# Fitting a helical minibinder to a ginger ELF4-domain protein

A lone tyrosine stands on the helical surface of our target, offering a broad ring to pack against and a hydroxyl for hydrogen bonding. The target is an EARLY FLOWERING 4 domain-containing protein from ginger, Zingiber officinale, and the binder is a 92-residue design with two helices.

Target sequence: MEGGSGSAGQLDGKVMQTFQKSFVQVQSILDHNRVLINEINQNHESKVPDNLSRNVGLIRELNDNIRRVVDLYADLSVSFSKSMEADSGHKRSRQQG

Starting binder: MEEEEKKIEFLKKAIELLSENEELLIKAMIAKDALLEKIEKYFSSDDSDDDEKRFISILLQESKENLLKTIEEIQEIVEEFAEKVKKIKEEI

Predicted starting complex, target first:
């Protein structure tokens, strides 16, 4: 982005980097789930019962992966709130005036 | 007969788990929206540069689109599995 990384006083580069890393993780988890979904569809078209049983396991993996996504967003919310509490104090102190 | 009952059992279990996955995806959407609201409040109380808000909003929008697409795919699979259960029952 043309906005320079040298812009001090915005959200710190650490906070922005954390958001970017977490969103990349979310993207990676969802991309992996699409691979699992494709496998589930292939097994569903099979007439062999073992493939249907395998689908149950794959779907449990989908659920576990989405729980990770929920946890990632919750962790980001906590981290962001902590950053805002610290910055809020700085902003008011700076203005003192 | 017994084989067809096993197919129905596995399909019903799969539908149950996929419905749980859909609920988890909705929770992920709610958590994402709550985070966005916190970020928007921060930038609203400060007239500083909106470039950081825009960058974060783009990331959240991409994440939202991925979650919605996944929900749609899960709903399609549930519909297909439910139809297969119905057809197997009609053949029995």
């Amino acid at each position: 982005m043309e906005g320079g990384s040298g812009s001090a006083g915005q959200l710190d580069g650490k906070v922005m980097q954390t958001f970017q890393k977490s969103f990349v993780q979310v993207q990676s988890i969802l991309d992996h789930n699409r691979v699992l979904i494709n496998e589930i569809n292939q097994n569903h078209e099979s007439k062999v019962p073992d493939n249907l049983s395998r689908n149950v396991g794959l779907i449990r993996e989908l659920n576990d992966n989405i729980r990770r996504v929920v946890d990632l967003y919750a962790d980001l919310s906590v981290s962001f709130s902590k950053s805002m509490e610290a910055d809020s104090g700085h902003k008011r102190s700076r203005q003192q005036g | 007969m017994e084989e067809e009952e096993k197919k129905i059992e596995f399909l019903k279990k799969a539908i149950e788990l996929l419905s749980e996955n859909e609920e988890l995806l909705i929770k992920a959407m709610i958590a994402k929206d709550a985070l966005l609201e916190k970020i928007e409040k921060y930038f609203s109380s400060d007239d500083s540069d909106d470039d950081e808000k825009r960058f974060i909003s783009i990331l959240l929008q991409e994440s939202k689109e991925n979650l919605l697409k996944t929900i749609e795919e899960i709903q399609e699979i549930v519909e297909e599995f439910a139809e297969k259960v119905k057809k197997i029952k009609e053949e029995i």

Nothing here is measured: all structures and binding effects are computational predictions. Each mutant is made from, and compared with, the best design so far, called the current lead.

## 1. p.Glu20Arg + p.Phe81Val

These replacements reverse a charge on the binder's first helix and remove a ring from its second. The starting design has no reliable placement on the target, so the old contacts are unknown. If both are made, the binder is predicted to bind worse. Its placement stays uncertain, leaving the decline unexplained.

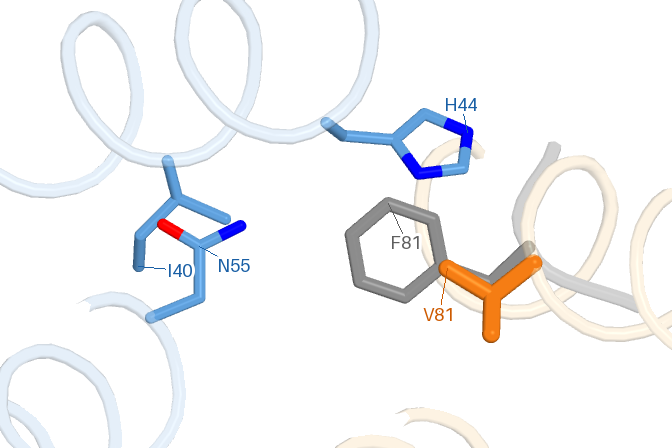
Binder p.Phe81Val with target Ile40, His44 and Asn55, showing the old side chain in gray, the new one in orange and target residues in blue. Dashes in these pictures mark polar contacts in a single prediction; the text goes by what most predictions agree on, which may be fewer bonds.

## 2. p.Lys13Phe + p.Ile39Lys

The binder's first helix loses one lysine and gains another, at positions with no known partners. With this pair, the modelled association seems to deteriorate. Neither design docks clearly enough to show why.

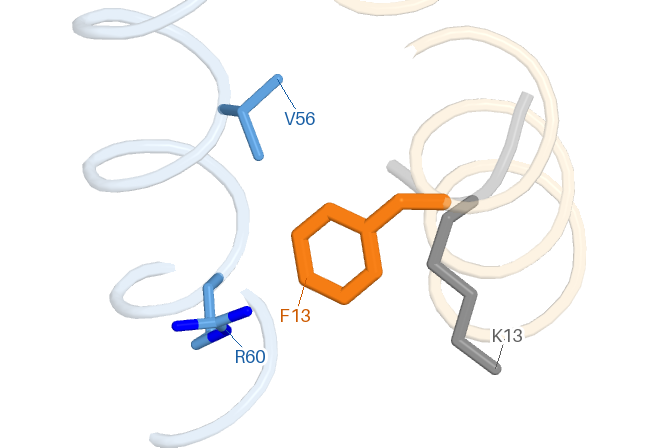
Binder p.Lys13Phe with target Val56 and Arg60, the old binder overlaid on the new pose.

## 3. p.Phe10Val + p.Glu20Ser

Two side chains on the binder's first helix shrink, neither with established contacts. As far as predicted binding goes, the pair is detrimental. There is still no trustworthy interface to interpret.

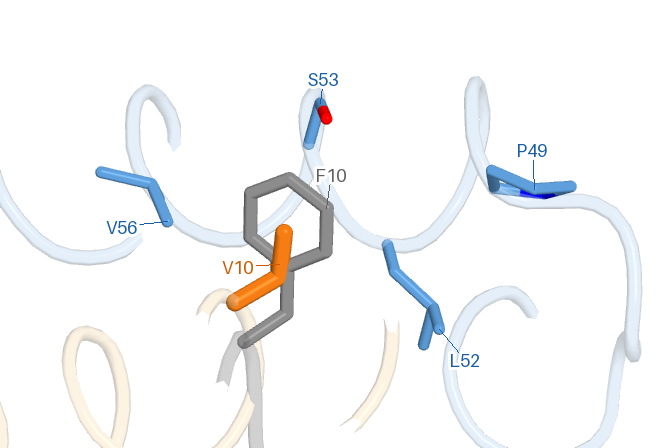
Binder p.Phe10Val with target Pro49, Leu52, Ser53 and Val56.

## 4. p.Ala28Ile + p.Ala31Arg

Two binder alanines a turn apart, their partners also unknown, give way to bulkier residues. Applied to this design, the replacements yield what is expected to be a looser binder. Its position remains unresolved, as does the cause.

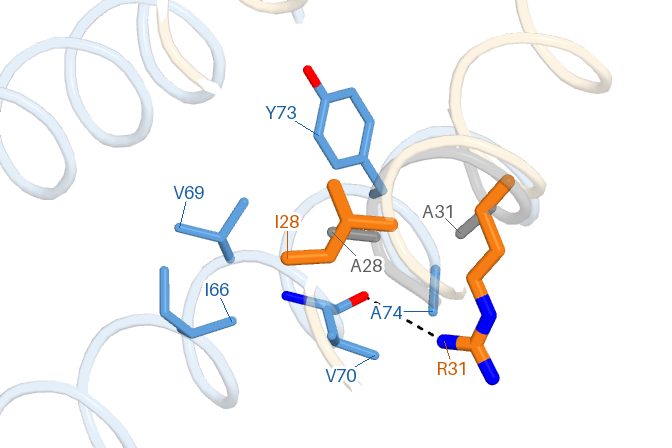
Binder p.Ala28Ile + p.Ala31Arg with target Ile66, Val69, Val70 and Tyr73.

## 5. p.Leu25Tyr

Binder Leu25, midway along the first helix and without assignable contacts, becomes tyrosine. The predicted affinity of this mutant, set against the current lead, comes out far ahead, and it becomes the new lead.

The binder now has a defined pose, in which its Tyr25 hydrogen-bonds to target Asn33 and rests against target Ile66. Leucine can supply hydrophobic contact, but tyrosine adds a polar tip. Satisfying both kinds of neighbor probably helps fix the helices in register.

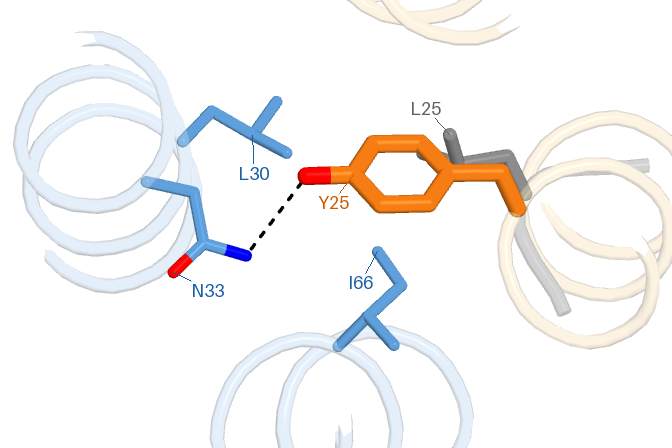
Binder p.Leu25Tyr with target Leu30, Asn33 and Ile66.

## 6. p.Leu67Ile + p.Lys84Gln

On the binder's second helix, Leu67 lies against target Leu30, while Lys84 only grazes target His44. If both are replaced, the binder is predicted to bind better, so the pair carries forward.

Binder Ile67 keeps the same partner, and Gln84 settles against target His44. A neutral amide may suit the histidine better than lysine does, although neither replacement is tested alone.

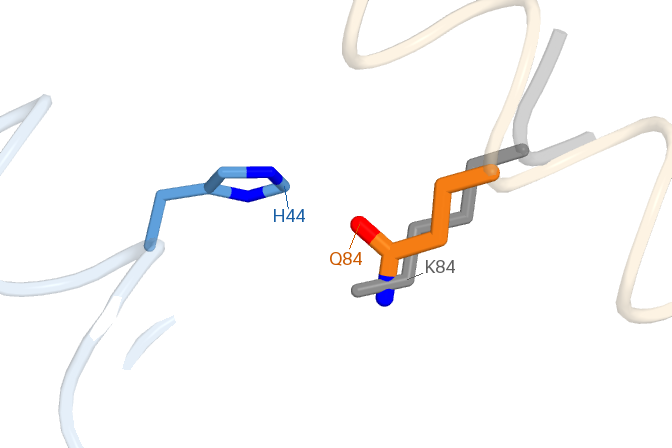
Binder p.Lys84Gln with target His44.

## 7. p.Lys7Thr + p.Lys13Glu

Binder Lys7 touches target Leu52. Binder Lys13 touches target Val56, with its positive charge near target Arg60. With these replacements, the computed association seems to improve, and both are kept.

The packing survives at both positions, binder Glu13 forms a salt bridge with target Arg60, and binder Ile77 picks up target Ile40. Turning repulsion into attraction is a plausible explanation, though the threonine may contribute.

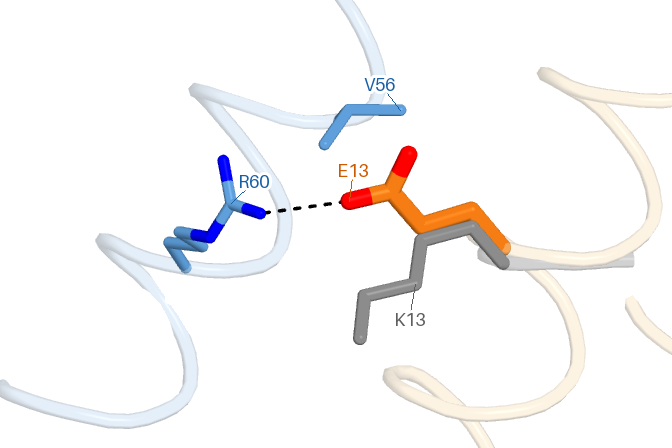
Binder p.Lys13Glu with target Val56 and Arg60.

## 8. p.Leu11Glu + p.Leu24Ile

Binder Leu11 brushes target His44, while binder Leu24 nestles among target Asn63, Ile66 and Arg67. For predicted binding, this pair is severely detrimental.

The mutant no longer docks reliably. Isoleucine branches closer to the backbone and may fit poorly where leucine sat, or the new charge may be disruptive. The two effects cannot be separated.

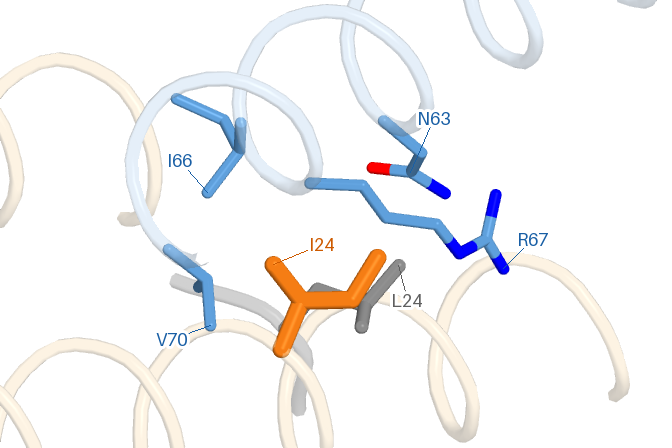
Binder p.Leu24Ile with target Asn63, Ile66, Arg67 and Val70.

## 9. p.Ile56Asn + p.Asn66Asp

Binder Ile56 contacts target Met16. Binder Asn66 lies against target Leu30 and Arg34 and hydrogen-bonds to target Asp31. Together, the replacements yield a far looser binder in the prediction.

The pose shifts: binder Asn56 only skims target Ala8, and binder Asp66 has no lasting partner. Aspartate lacks asparagine's hydrogen-bond donor and could repel target Asp31, while losing the isoleucine probably costs hydrophobic packing.

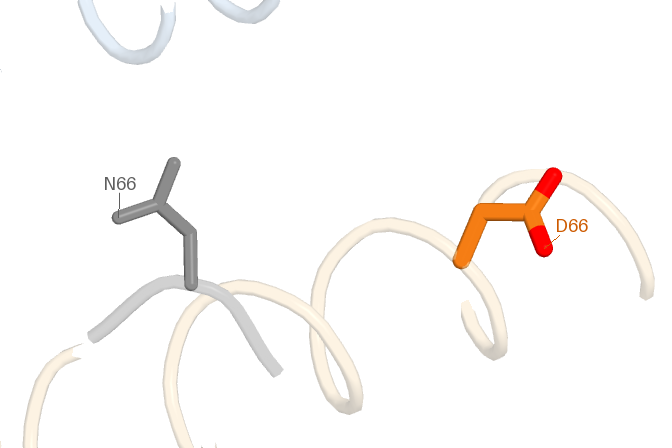
Binder p.Asn66Asp, the old binder overlaid on the new pose, with no target residue near enough to draw.

## 10. p.Leu60Ile + p.Ile74Gln + p.Ile77Lys

Along the binder's second helix, Leu60 meets target Phe23, Ile74 grazes target Ile37, and Ile77 covers target Ile37, Ile40 and Asn41. The mutant's computed affinity comes out behind the current lead's.

Binder Ile60 loses steady contact, and Lys77 retains only target Ile37. Binder Gln74 packs there too and hydrogen-bonds to the backbone of target Leu30. That bond apparently cannot make up for the disturbed packing.

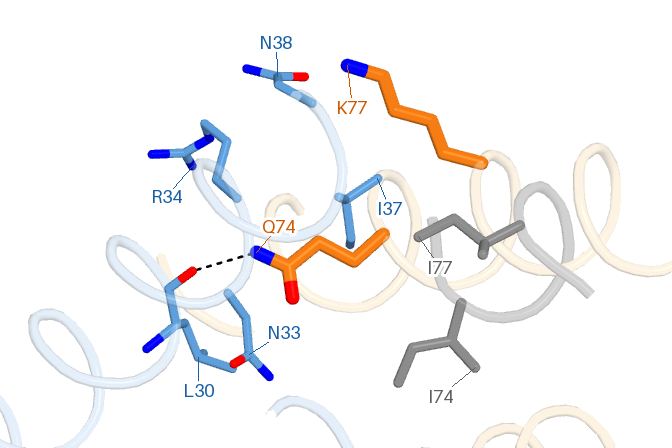
Binder p.Ile74Gln + p.Ile77Lys with target Leu30, Asn33, Arg34 and Ile37, the old binder overlaid on the new pose.

## 11. p.Leu35Asn

Binder Leu35 sits against target Phe19, Leu76 and Ser77. If it becomes asparagine, the binder is expected to bind worse.

The new residue touches target Tyr73 and Ser77 but leaves the hydrophobic Phe19 and Leu76, and binder Lys38 loses its hydrogen bonds to target Ser77 and Ser81. An amide seems a poor match for this greasy patch.

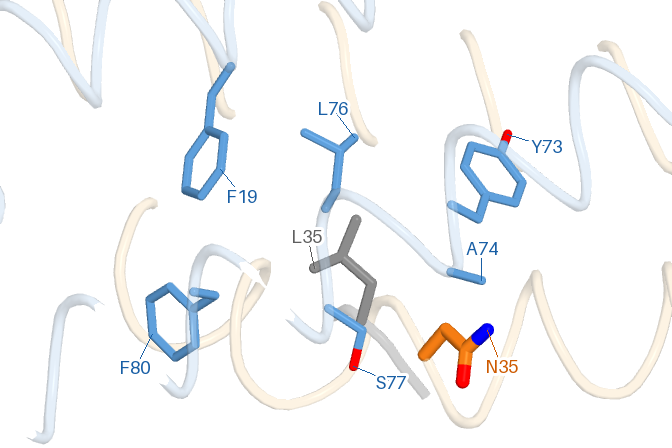
Binder p.Leu35Asn with target Phe19, Tyr73, Leu76 and Ser77.

## 12. p.Lys32Glu + p.Glu80Gln

Binder Lys32 leans on target Tyr73, and binder Glu80 just reaches target Asn41 and His44. With these replacements, the modelled association seems to hold, and the current lead stays.

The contacts are unchanged. Lysine and glutamate can both lay their carbon stems against a ring, which may explain why the charge reversal is tolerated.

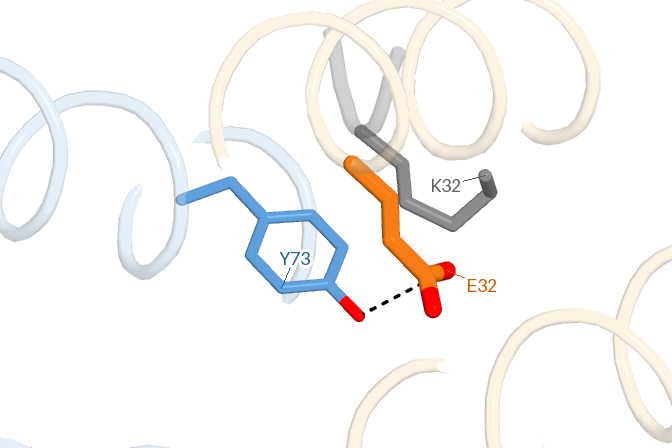
Binder p.Lys32Glu with target Tyr73.

## 13. p.Leu35Ile + p.Ile67Val

Both replacements stay hydrophobic, one at binder Leu35, against target Phe19, Leu76 and Ser77, and one at binder Ile67, against target Leu30. As far as binding goes, they are predicted to be detrimental.

Binder Val67 keeps its partner, while Ile35 trades target Phe19 for Tyr73. Asparagine at this position also loses target Phe19, suggesting that leucine's shape matters, though the smaller valine may share the blame.

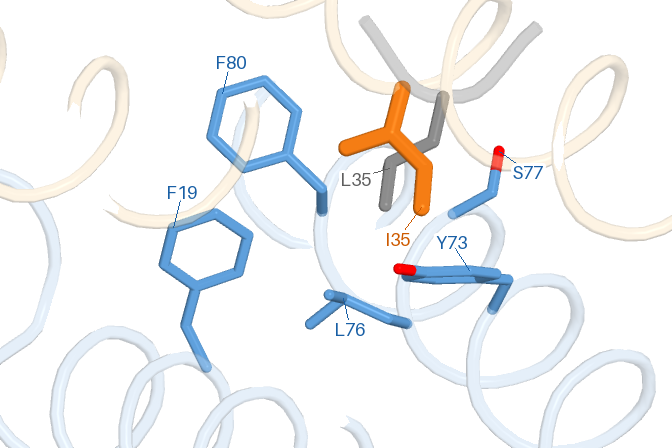
Binder p.Leu35Ile with target Phe19, Tyr73, Leu76 and Ser77.

## 14. p.Glu3Arg + p.Tyr25Arg

Binder Glu3 lightly touches target Pro49, and binder Tyr25 links target Asn33 and Ile66. Arginine at both positions yields a binder modelled as looser.

Binder Arg3 finds no consistent partner, while Arg25 loses the hydrogen bond and only brushes target Ile66. A flexible, charged chain probably cannot stand in for the tyrosine's rigid ring.

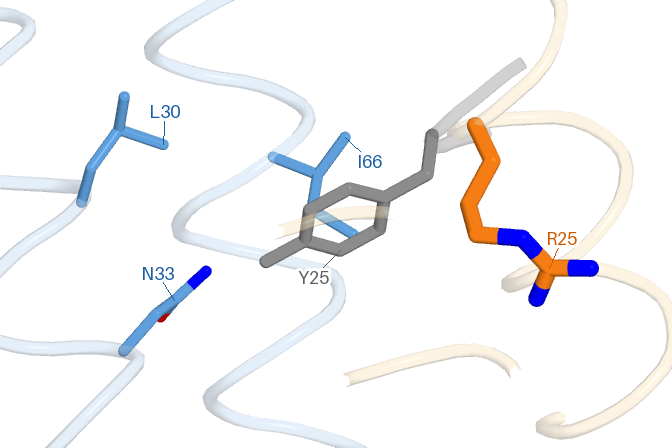
Binder p.Tyr25Arg with target Leu30, Asn33 and Ile66.

## 15. p.Tyr25Lys + p.Phe55Val

This pair removes two binder rings: Tyr25, which engages target Asn33 and Ile66, and Phe55, which rests on target Met16. Set against the current lead, the predicted affinity comes out far behind.

Binder Val55 still reaches target Met16, but Lys25 makes no stable contact and the binder shifts. Losing the tyrosine is the likelier cause given mutant 5, although the valine could add to the damage.

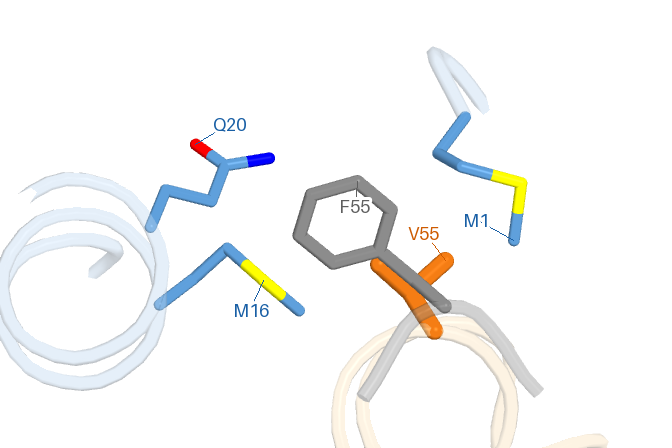
Binder p.Phe55Val with target Met1, Met16 and Gln20.

## 16. p.Asp46Arg

Binder Asp46 lies in the loop between the helices, with no regular target partner. If it becomes arginine, the binder is predicted to bind about equally well, and the replacement is not kept.

Binder Arg46 forms a salt bridge with target Asp87, but binder Tyr42 loses its hydrogen bond to that same residue. Gain and loss may simply cancel.

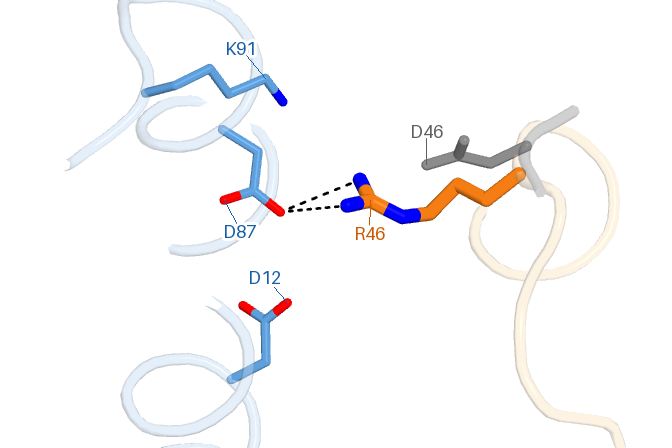
Binder p.Asp46Arg with target Asp12, Asp87 and Lys91.

## 17. p.Glu13Tyr + p.Ala14Leu + p.Asn21Lys

Binder Glu13 touches target Val56 and pairs with target Arg60. Nearby, binder Ala14 grazes target Ile59, and binder Asn21 meets target Leu62 and Asn63. With all three enlarged, the computed association seems to deteriorate sharply.

No dependable pose remains. Losing the salt bridge and crowding a close-fitting stretch of helix are both plausible causes.

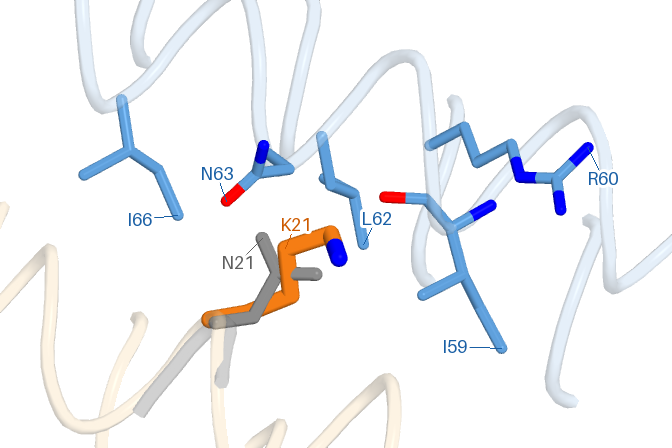
Binder p.Asn21Lys with target Ile59, Arg60, Leu62, Asn63 and Ile66.

## 18. p.Phe10Asp + p.Asn21Ala + p.Lys53Ile

Binder Phe10 covers target Leu52 and Ser53, binder Asn21 contacts target Leu62 and Asn63, and binder Lys53 has no steady partner. For predicted binding, the combination is beneficial, and it becomes the current lead.

Binder Asp10 keeps only target Ser53, binder Ala21 skims target Leu62, Asn63 and Ile66, and binder Ile53 remains unengaged. Elsewhere, binder Leu35 and Ile56 gain target Phe23 and binder Gln84 gains target Lys47, while some contacts lapse, including binder Leu24 with target Arg67. The small alanine may let the helices settle differently, but no replacement can be credited alone.

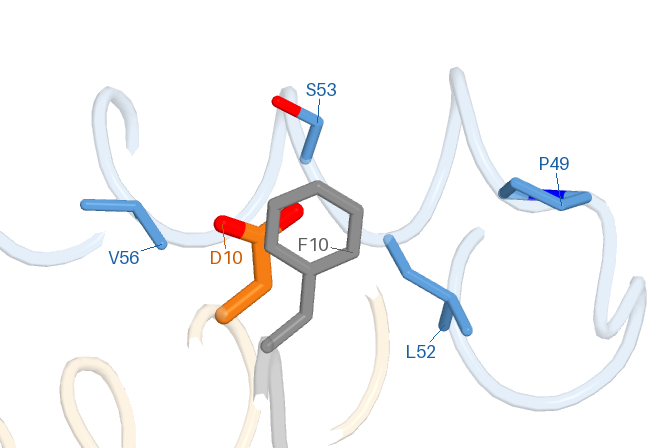
Binder p.Phe10Asp with target Pro49, Leu52, Ser53 and Val56.

## What this target wants from a binder

Mutant 18 is the best design overall, predicted to bind far better than the start and with a confidently modelled interface. It carries p.Lys7Thr + p.Phe10Asp + p.Lys13Glu + p.Asn21Ala + p.Leu25Tyr + p.Lys53Ile + p.Leu67Ile + p.Lys84Gln.

Final binder: MEEEEKTIEDLKEAIELLSEAEELYIKAMIAKDALLEKIEKYFSSDDSDDDEIRFISILLQESKENILKTIEEIQEIVEEFAEQVKKIKEEI

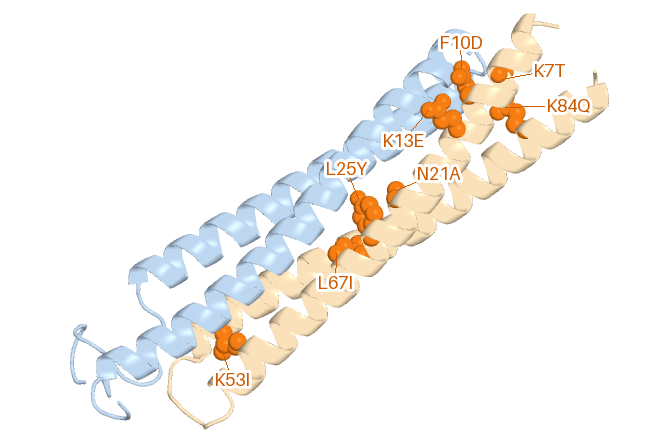
The final complex, with the target pale blue, the binder pale orange and side chains that differ from the start as orange spheres.

The predictions most clearly favor tyrosine at binder position 25, serving target Asn33 and Ile66, and leucine at binder position 35, against the hydrophobic patch around target Leu76. Single replacements support both.

The remaining preferences rest on combined replacements. For packing, the predictions favor binder Leu24 against target Ile66, binder Ile56 and Leu60 around target Phe23, and binder Ile77 against target Ile37 and Ile40. Among polar partners, they favor binder Glu13 opposite target Arg60, and neutral amides at binder positions 66 and 84, facing target Asp31 and His44 respectively. A small residue appears to suit binder position 21.

The predictions disfavor designs that put charged or polar residues in place of these packing anchors, swap the leucines at binder positions 24, 35 or 60 for isoleucine, add bulk at binder positions 14 and 21, or set an acid beside target Asp31.